Side-chain edits in a minibinder for a bacterial HTH-type transcriptional regulator

The starting design is an 89-residue minibinder whose three helices lie against a largely helical surface of its target, a bacterial HTH-type (helix-turn-helix) transcriptional regulator.

Target sequence, possibly a single domain: MTYESALTALGDPTRRKIFEALWSAPSTVSDLAKGQSVSRPAVSQHLKVLEAANMVSVTPQGRSRLYAVRPEGLDGLRSYIDRFWGDVLGAYGAEVRRRTLKH

Starting design: SLASLEERRKGAAKYAKELKKVVKEMDKDEKKEATKKTNEEIKDFKLIAEIFKGFVKASKGKDEEWKKLYEEAKEILKVFKNYLKIINS

Predicted starting complex, target first:
């Protein structure tokens, strides 16, 4: 799971709130639609995006589907913060040193 | 670890000092490109900080890992905001 996938999946404010609700408790489409004041088809579409990004899991519950957070779906975001200081600031530091050392 | 974070903060402060020297030598197009790239990073880290803030709330503040990640994302955002300030000074 890359951080770009997680960032894209959680970029939409409505989809992000749905994911946060699932963090608090596993839920059905109906539960999420009521809680978020969003239509059931819209919730279903947001959940498809989250599922495709491996951020949620789904299990049968009678005739309904119960969605829950997959903790592994957040590994990319965790790893990105840990690598940021080496990768991004290192590149900025190299450019600064290059210009400074030229003379 | 805490020692690693402090070294990162010292490195960021050193880069800010050196950036002030380099910016004096940048032409208008270089400043424009640096501003553009820095704004893209600020945009990304604002979103990352919002995401982590949401996770801290969802965990009711009980997950220390999310609290740490949120604070680190805010620190990174401060670094880029300062970089932008230096470029446009």
């Amino acid at each position: 799971m890359t951080y770009e996938s997680a960032l894209t999946a959680l970029g939409d404010p409505t989809r992000r709130k749905i994911f946060e609700a699932l963090w608090s408790a596993p839920s059905t489409v109906s539960d999420l639609a009521k809680g978020q004041s969003v239509s059931r088809p819209a919730v279903s579409q947001h959940l498809k995006v989250l599922e495709a990004a491996n951020m949620v899991s789904v299990t049968p519950q009678g005739r309904s589907r119960l969605y829950a957070v997959r903790p592994e779906g957040l590994d990319g975001l965790r790893s990105y913060i840990d690598r940021f200081w080496g990768d991004v600031l290192g590149a900025y530091g190299a450019e600064v040193r290059r210009r400074t050392l030229k003379h | 670890s805490l020692a690693s974070l402090e070294e990162r903060r010292k490195g960021a402060a050193k880069y800010a000092k050196e950036l002030k020297k380099v910016v004096k030598e940048m032409d208008k197009d270089e400043k424009k490109e640096a501003t553009k790239k820095t704004n893209e990073e600020i945009k990304d880290f604002k979103l990352i900080a919002e995401i982590f803030k949401g996770f801290v709330k969802a965990s009711k503040g009980k997950d220390e890992e999310w609290k740490k990640l949120y604070e680190e994302a805010k620190e990174i955002l401060k670094v880029f905001k300062n970089y932008l300030k230096i470029i446009n000074s």

The binder's second helix lays Phe45, Leu47, Ile48, Ile51, Phe52 and Phe55 along a hydrophobic target surface that includes Leu7, Leu10, Phe19, Leu77 and Ile81. Its third helix runs past target Arg78, Phe84 and Trp85, and its first reaches from target Trp85 to Arg99.

Every structure and outcome here comes from computation, and none from experiment. Each trial edits the best design so far, called the baseline, and is judged against it. Edited residues always belong to the binder.

1. Problem: What does Arg8 to Lys do in the first helix? Solution: The calculation has no real preference, so the baseline stays. Both side chains rest against target Trp85, and each offers that aromatic ring a long carbon stem with a positive tip.

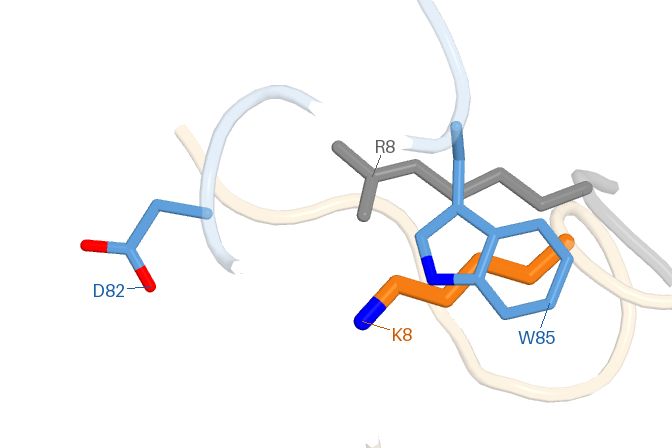
Arg8 to Lys beside target Asp82 and Trp85, with the old side chain gray, the new one orange and target residues blue. Each close-up shows one of several predicted models, with close polar atoms joined by dashes; the text counts only contacts that most of the models share.

2. Problem: How does Glu65 to Asp fare in the third helix? Solution: It is expected to make little difference, and Glu65 remains. The shorter acid stops packing against target Arg78 but preserves the salt bridge to it, suggesting that the extra packing matters little.

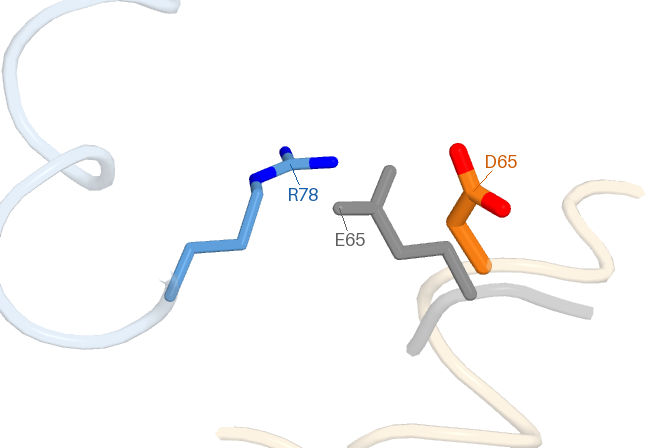
Glu65 to Asp beside target Arg78.

3. Problem: What follows from Leu69 to Gln in the third helix? Solution: The calculation rates it level with the baseline, which stands. Leucine touches target Arg78 and Ile81, while the polar glutamine keeps only Arg78. Elsewhere, binder Leu19 meets target Val96, perhaps offsetting the loss.

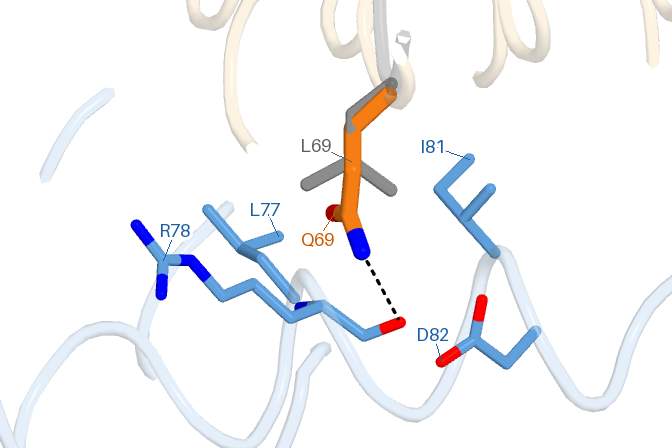
Leu69 to Gln near target Leu77, Arg78, Ile81 and Asp82.

4. Problem: What is the effect of Glu75 to Trp in the third helix? Solution: It is neither favored nor disfavored, and is set aside. Glutamate already lies against target Trp85, and the much larger aromatic side chain finds no further partner.

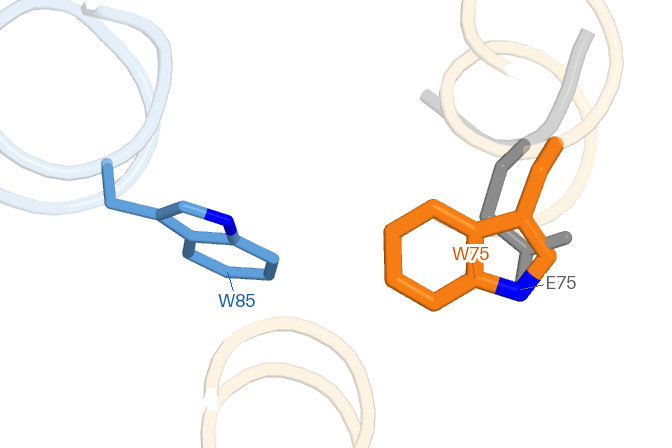
Glu75 to Trp beside target Trp85.

5. Problem: How does Ala12 to Arg fare in the first helix? Solution: No appreciable change is predicted, so Ala12 stays. Alanine only grazes target Trp85 and Leu89, whereas arginine is long enough to lie against Trp85. However, binder Val22 loses target Arg99 and binder Ile48 loses target Tyr80, so the changes may cancel.

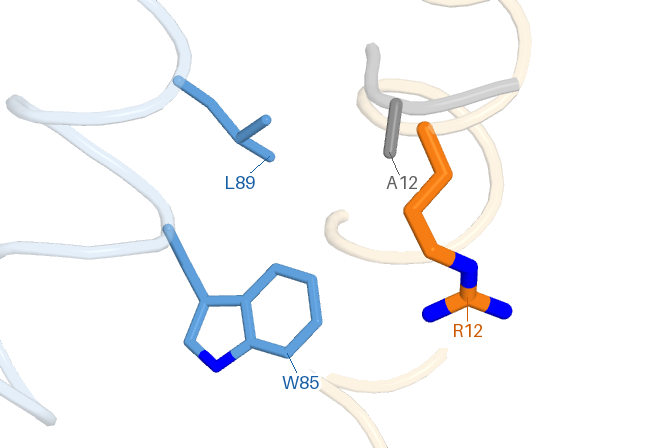
Ala12 to Arg near target Trp85 and Leu89.

6. Problem: What does Ala58 to Ser do in the second helix? Solution: The calculation is indifferent, and the baseline holds. Either small side chain fits against target Trp23. The salt bridge from binder Glu30 to target Arg99 disappears, as does the packing of binder Trp66 against target Arg78, at no evident cost.

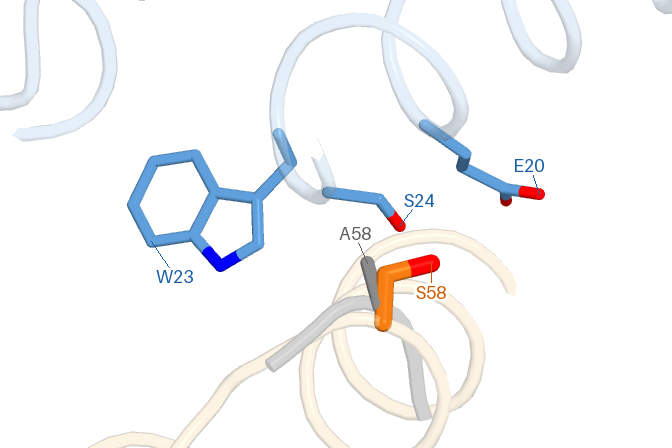
Ala58 to Ser near target Glu20, Trp23 and Ser24.

7. Problem: What follows from Trp66 to Leu in the third helix? Solution: The edit is favored by the calculation and enters the baseline. Tryptophan touches target Trp23, Leu74 and Arg78, while leucine keeps only Trp23. In exchange, binder Phe55 reaches target Glu20, and binder Ala58 forms a backbone hydrogen bond to target Ser24. Removing bulk may let the neighboring second helix settle closer.

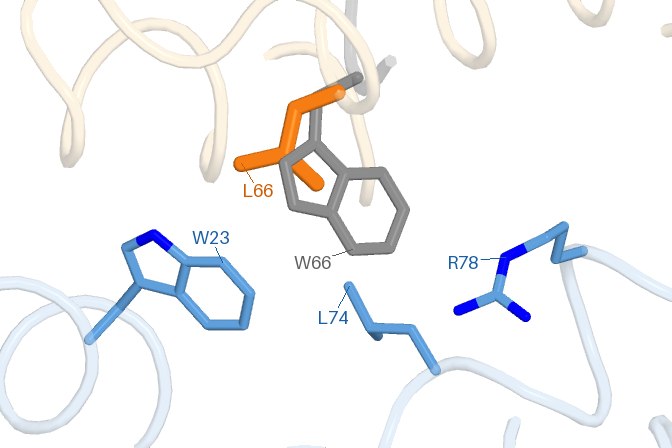
Trp66 to Leu near target Trp23, Leu74 and Arg78.

8. Problem: What is the effect of Tyr15 to Phe in the first helix? Solution: It is expected neither to help nor to hurt, and Tyr15 stays. Without its hydroxyl, the ring keeps target Gly93 and trades target Leu89 for Tyr92. Binder Lys37 also gains a salt bridge to target Glu95. The hydroxyl seems dispensable in this pose.

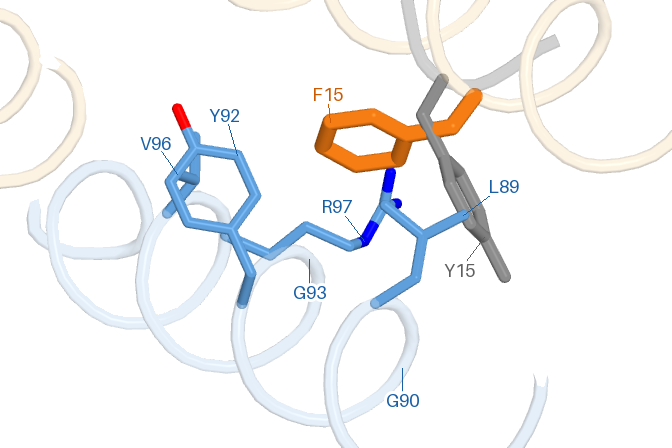
Tyr15 to Phe near target Leu89, Tyr92, Gly93 and Val96.

9. Problem: How does Leu5 to Ile fare in the first helix? Solution: The prediction hardly moves, leaving the baseline as it is. Leucine merely brushes target Trp85 and isoleucine makes no lasting contact, so there is probably little to lose here.

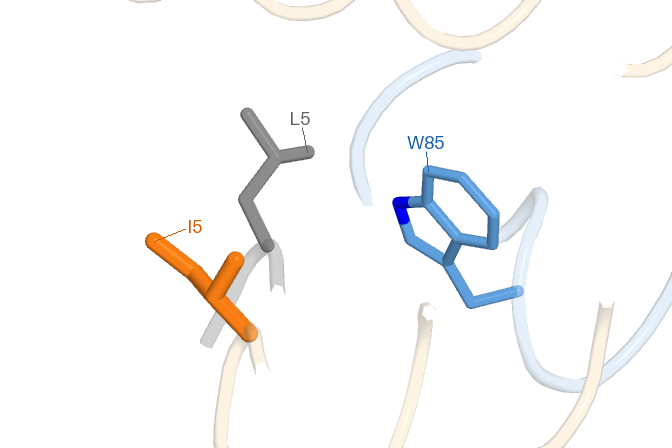
Leu5 to Ile near target Trp85.

10. Problem: What does Glu72 to Tyr do in the third helix? Solution: The calculation treats the two about equally, and Glu72 remains. Both lean on target Ile81, and tyrosine removes a negative charge close to target Asp82. That might seem useful, but the result suggests the repulsion is mild or its relief is offset.

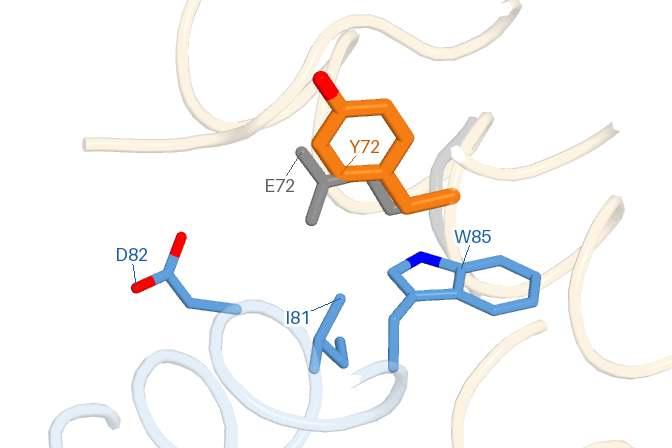
Glu72 to Tyr near target Ile81, Asp82 and Trp85.

11. Problem: What follows from Phe52 to Arg in the second helix? Solution: It is strongly disfavored by the calculation and is dropped. Phenylalanine sits against target Leu77 and Ile81, in the middle of the hydrophobic surface. With arginine, the binder cannot be placed reliably, so its new contacts are unknown. The likely cause is the cost of burying a charge among nonpolar side chains.

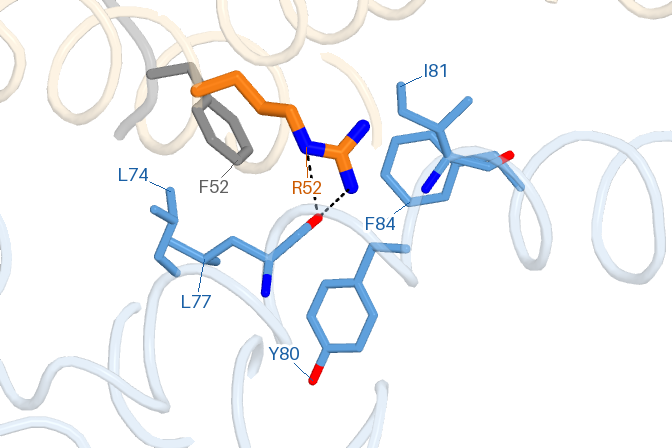
Phe52 to Arg near target Leu74, Leu77, Tyr80, Ile81 and Phe84.

12. Problem: What is the effect of Ala58 to Leu in the second helix? Solution: Little change is expected, so alanine stays. Leucine keeps target Trp23 and adds target Glu20, but the backbone hydrogen bond to target Ser24 goes. Target Trp23 also gains binder Phe55 as a partner while losing binder Leu66, which looks like an even exchange.

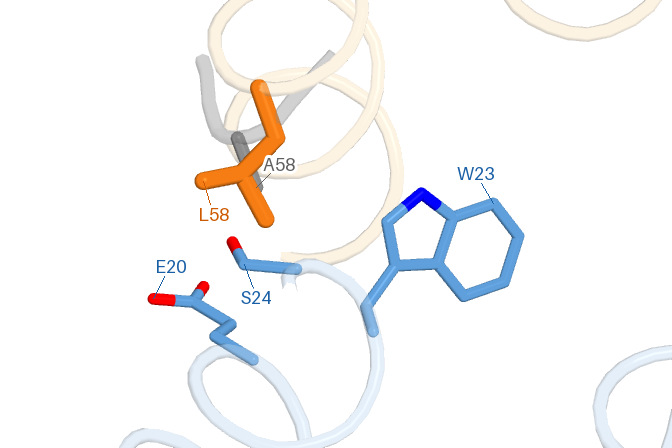
Ala58 to Leu near target Glu20, Trp23 and Ser24.

13. Problem: How does Ser1 to Gln fare at the binder's amino terminus? Solution: The calculation favors neither, and the baseline is unchanged. This loop position has no stable contact with the target in either form, which probably explains the tie.

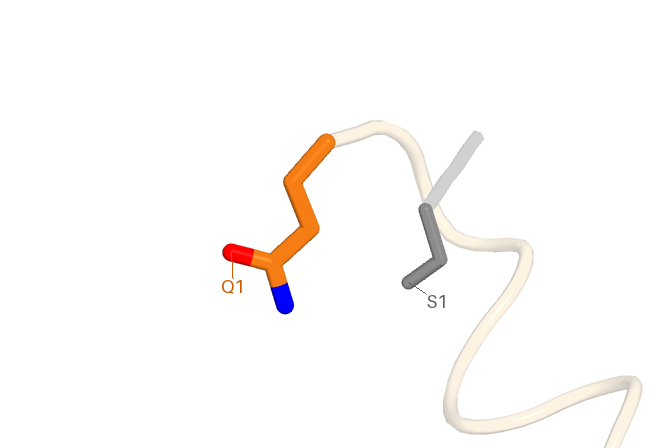
Ser1 to Gln, with the old binder overlaid on the new pose and no target residue near enough to draw.

14. Problem: What do Ala12 to Leu in the first helix, plus Leu47 to His and Phe55 to Trp in the second, do together? Solution: The set is expected to hurt greatly and is discarded. In the baseline, Ala12 grazes target Leu89, Leu47 covers target Leu7 and Gly11, and Phe55 nestles among target Leu10, Phe19, Glu20 and Leu74. The variant yields no trustworthy arrangement of the complex. Histidine may be too polar for its patch, or tryptophan too large for its own, but no edit can be blamed individually.

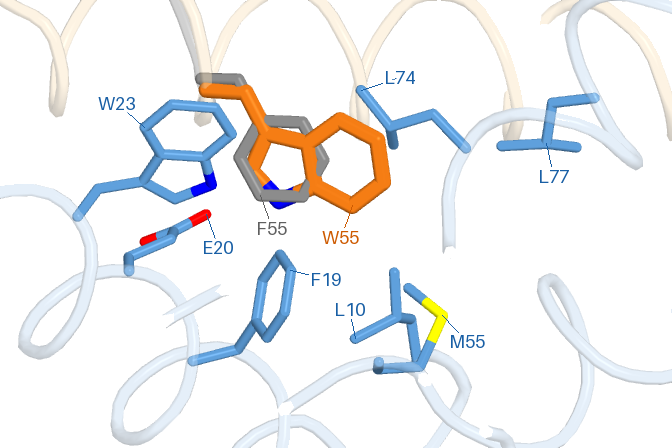
Phe55 to Trp near target Leu10, Phe19, Glu20, Trp23 and Leu74.

15. Problem: What follows from Ile76 to Met in the third helix? Solution: The calculation disfavors it, so Ile76 stays. Isoleucine spans target Ile81, Phe84 and Trp85, and methionine lets go of Ile81. A new salt bridge from binder Arg8 to target Asp82 and new packing of binder Glu41 against target Phe84 do not compensate. The branched, less flexible side chain probably fills this hollow better.

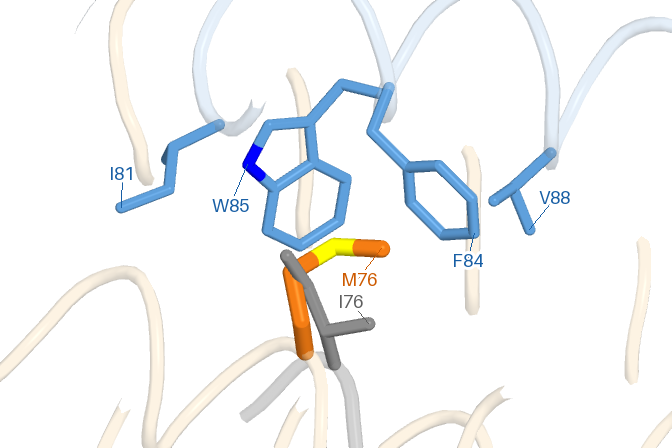
Ile76 to Met near target Ile81, Phe84, Trp85 and Val88.

16. Problem: How do Glu25 to His, Leu47 to Phe and Glu65 to Asn, one in each helix, fare together? Solution: They are expected to hurt, and none is kept. His25 gives up packing and a salt bridge with target Lys102, and Asn65 gives up the same with target Arg78. Phe47 retains target Leu7 and Gly11 and adds Leu10. The lost charge pairs may outweigh the added packing, though the trial does not separate them.

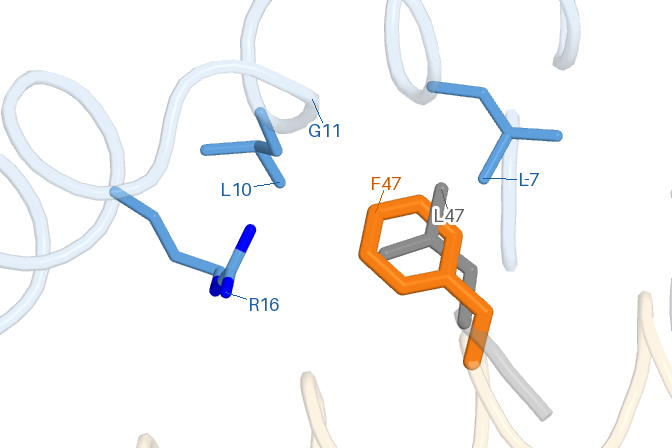
Leu47 to Phe near target Leu7, Leu10, Gly11 and Arg16.

17. Problem: What does Arg8 to Lys do in the first helix of the current baseline? Solution: It is expected to help and is carried forward. Both residues lie against target Trp85, so the contacts do not explain the gain. The same edit is neutral in trial 1, where the binder still has Trp66, so any preference for lysine may depend on context.

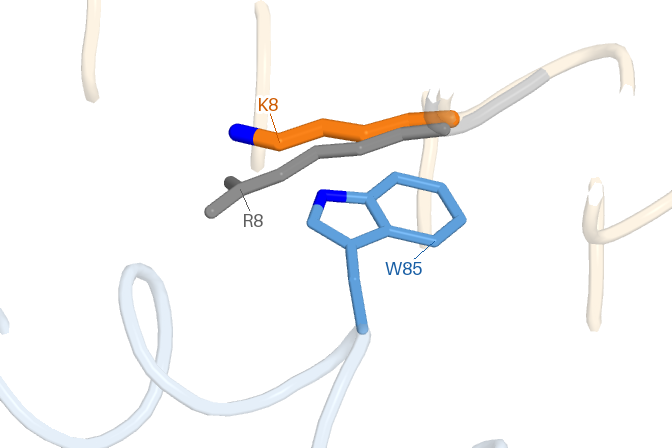
Arg8 to Lys beside target Trp85.

18. Problem: What is the effect of Phe55 to Leu in the second helix? Solution: The calculation strongly favors it, and it joins the baseline. Leucine keeps target Phe19, Glu20 and Leu74 and adds Trp23. Binder Lys14 now meets target Glu95 and binder Val79 meets target Phe84, while binder Ile48, Phe52 and Leu69 all release target Ile81. These scattered changes suggest that a smaller hydrophobic side chain lets the helices seat more comfortably.

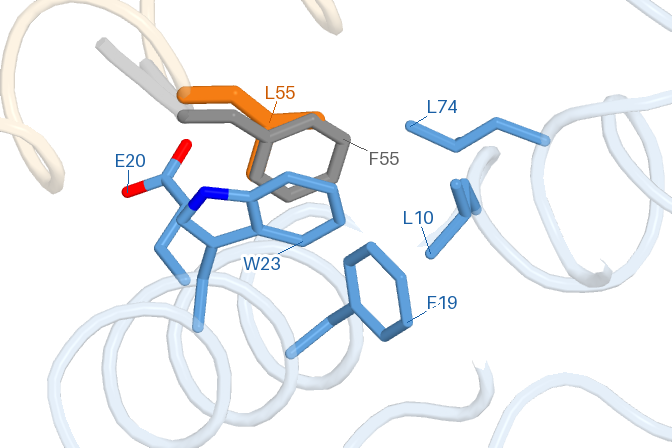
Phe55 to Leu near target Leu10, Phe19, Glu20, Trp23 and Leu74.

19. Problem: What do Asp44 to Asn in the second helix, plus Phe80 to Leu and Tyr83 to Glu in the third, do together? Solution: The set is favored by the calculation and becomes part of the baseline. Asn44 keeps target Leu7 and adds packing and a hydrogen bond with target Tyr80. Leu80 stays against target Phe84. Where Tyr83 only skims target Val88, Glu83 forms a salt bridge with target Arg99. The pose shifts: binder Phe45 gains target Ile81, binder Lys14 leaves target Tyr92 and Glu95, and binder Glu41 loses its hydrogen bond to target Tyr80. The new polar pairings plausibly contribute, but the credit belongs to the whole set.

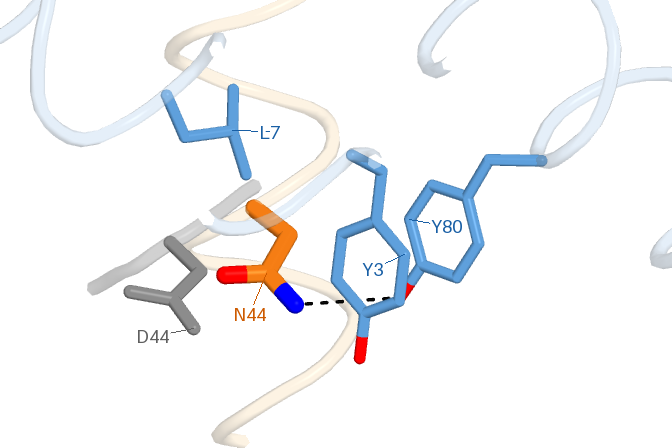
Asp44 to Asn near target Tyr3, Leu7 and Tyr80.

The best design overall is the one from trial 19: SLASLEEKRKGAAKYAKELKKVVKEMDKDEKKEATKKTNEEIKNFKLIAEIFKGLVKASKGKDEELKKLYEEAKEILKVLKNELKIINS

It carries Arg8 to Lys, Asp44 to Asn, Phe55 to Leu, Trp66 to Leu, Phe80 to Leu and Tyr83 to Glu. The calculation strongly favors it over the start and predicts its interface with confidence.

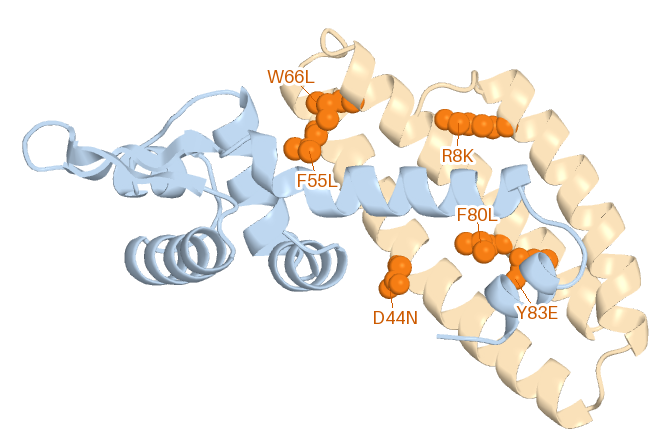
The whole final complex, with the target pale blue, the binder pale orange and side chains that differ from the start as orange spheres.

What does this target want from a binder? The predictions favor a hydrophobic stripe on the second helix, where binder Phe45, Leu47, Ile48, Ile51 and Phe52 cover target Leu7, Leu10, Leu77, Tyr80 and Ile81. Near target Trp23, they prefer leucine to the starting aromatic residues at binder positions 55 and 66, especially 55. Against target Ile81, Phe84 and Trp85, they prefer branched isoleucine to methionine at binder position 76.

Around that core, the favored design pairs binder Glu65 with target Arg78, binder Glu41 and Glu83 with target Arg99, and binder Asn44 with target Tyr80, although no trial isolates the value of these pairs. Binder Lys8 lies against target Trp85, and binder Tyr15, Leu19 and Val22 gather around target Val96. The single edits tried at binder positions 1, 5, 12, 15, 58, 69, 72 and 75 make little predicted difference.

The predictions argue strongly against arginine at binder position 52. Less certainly, because the evidence comes from combined edits, they caution against histidine at binder position 47, tryptophan at 55, and removing acids that pair with the target's basic residues.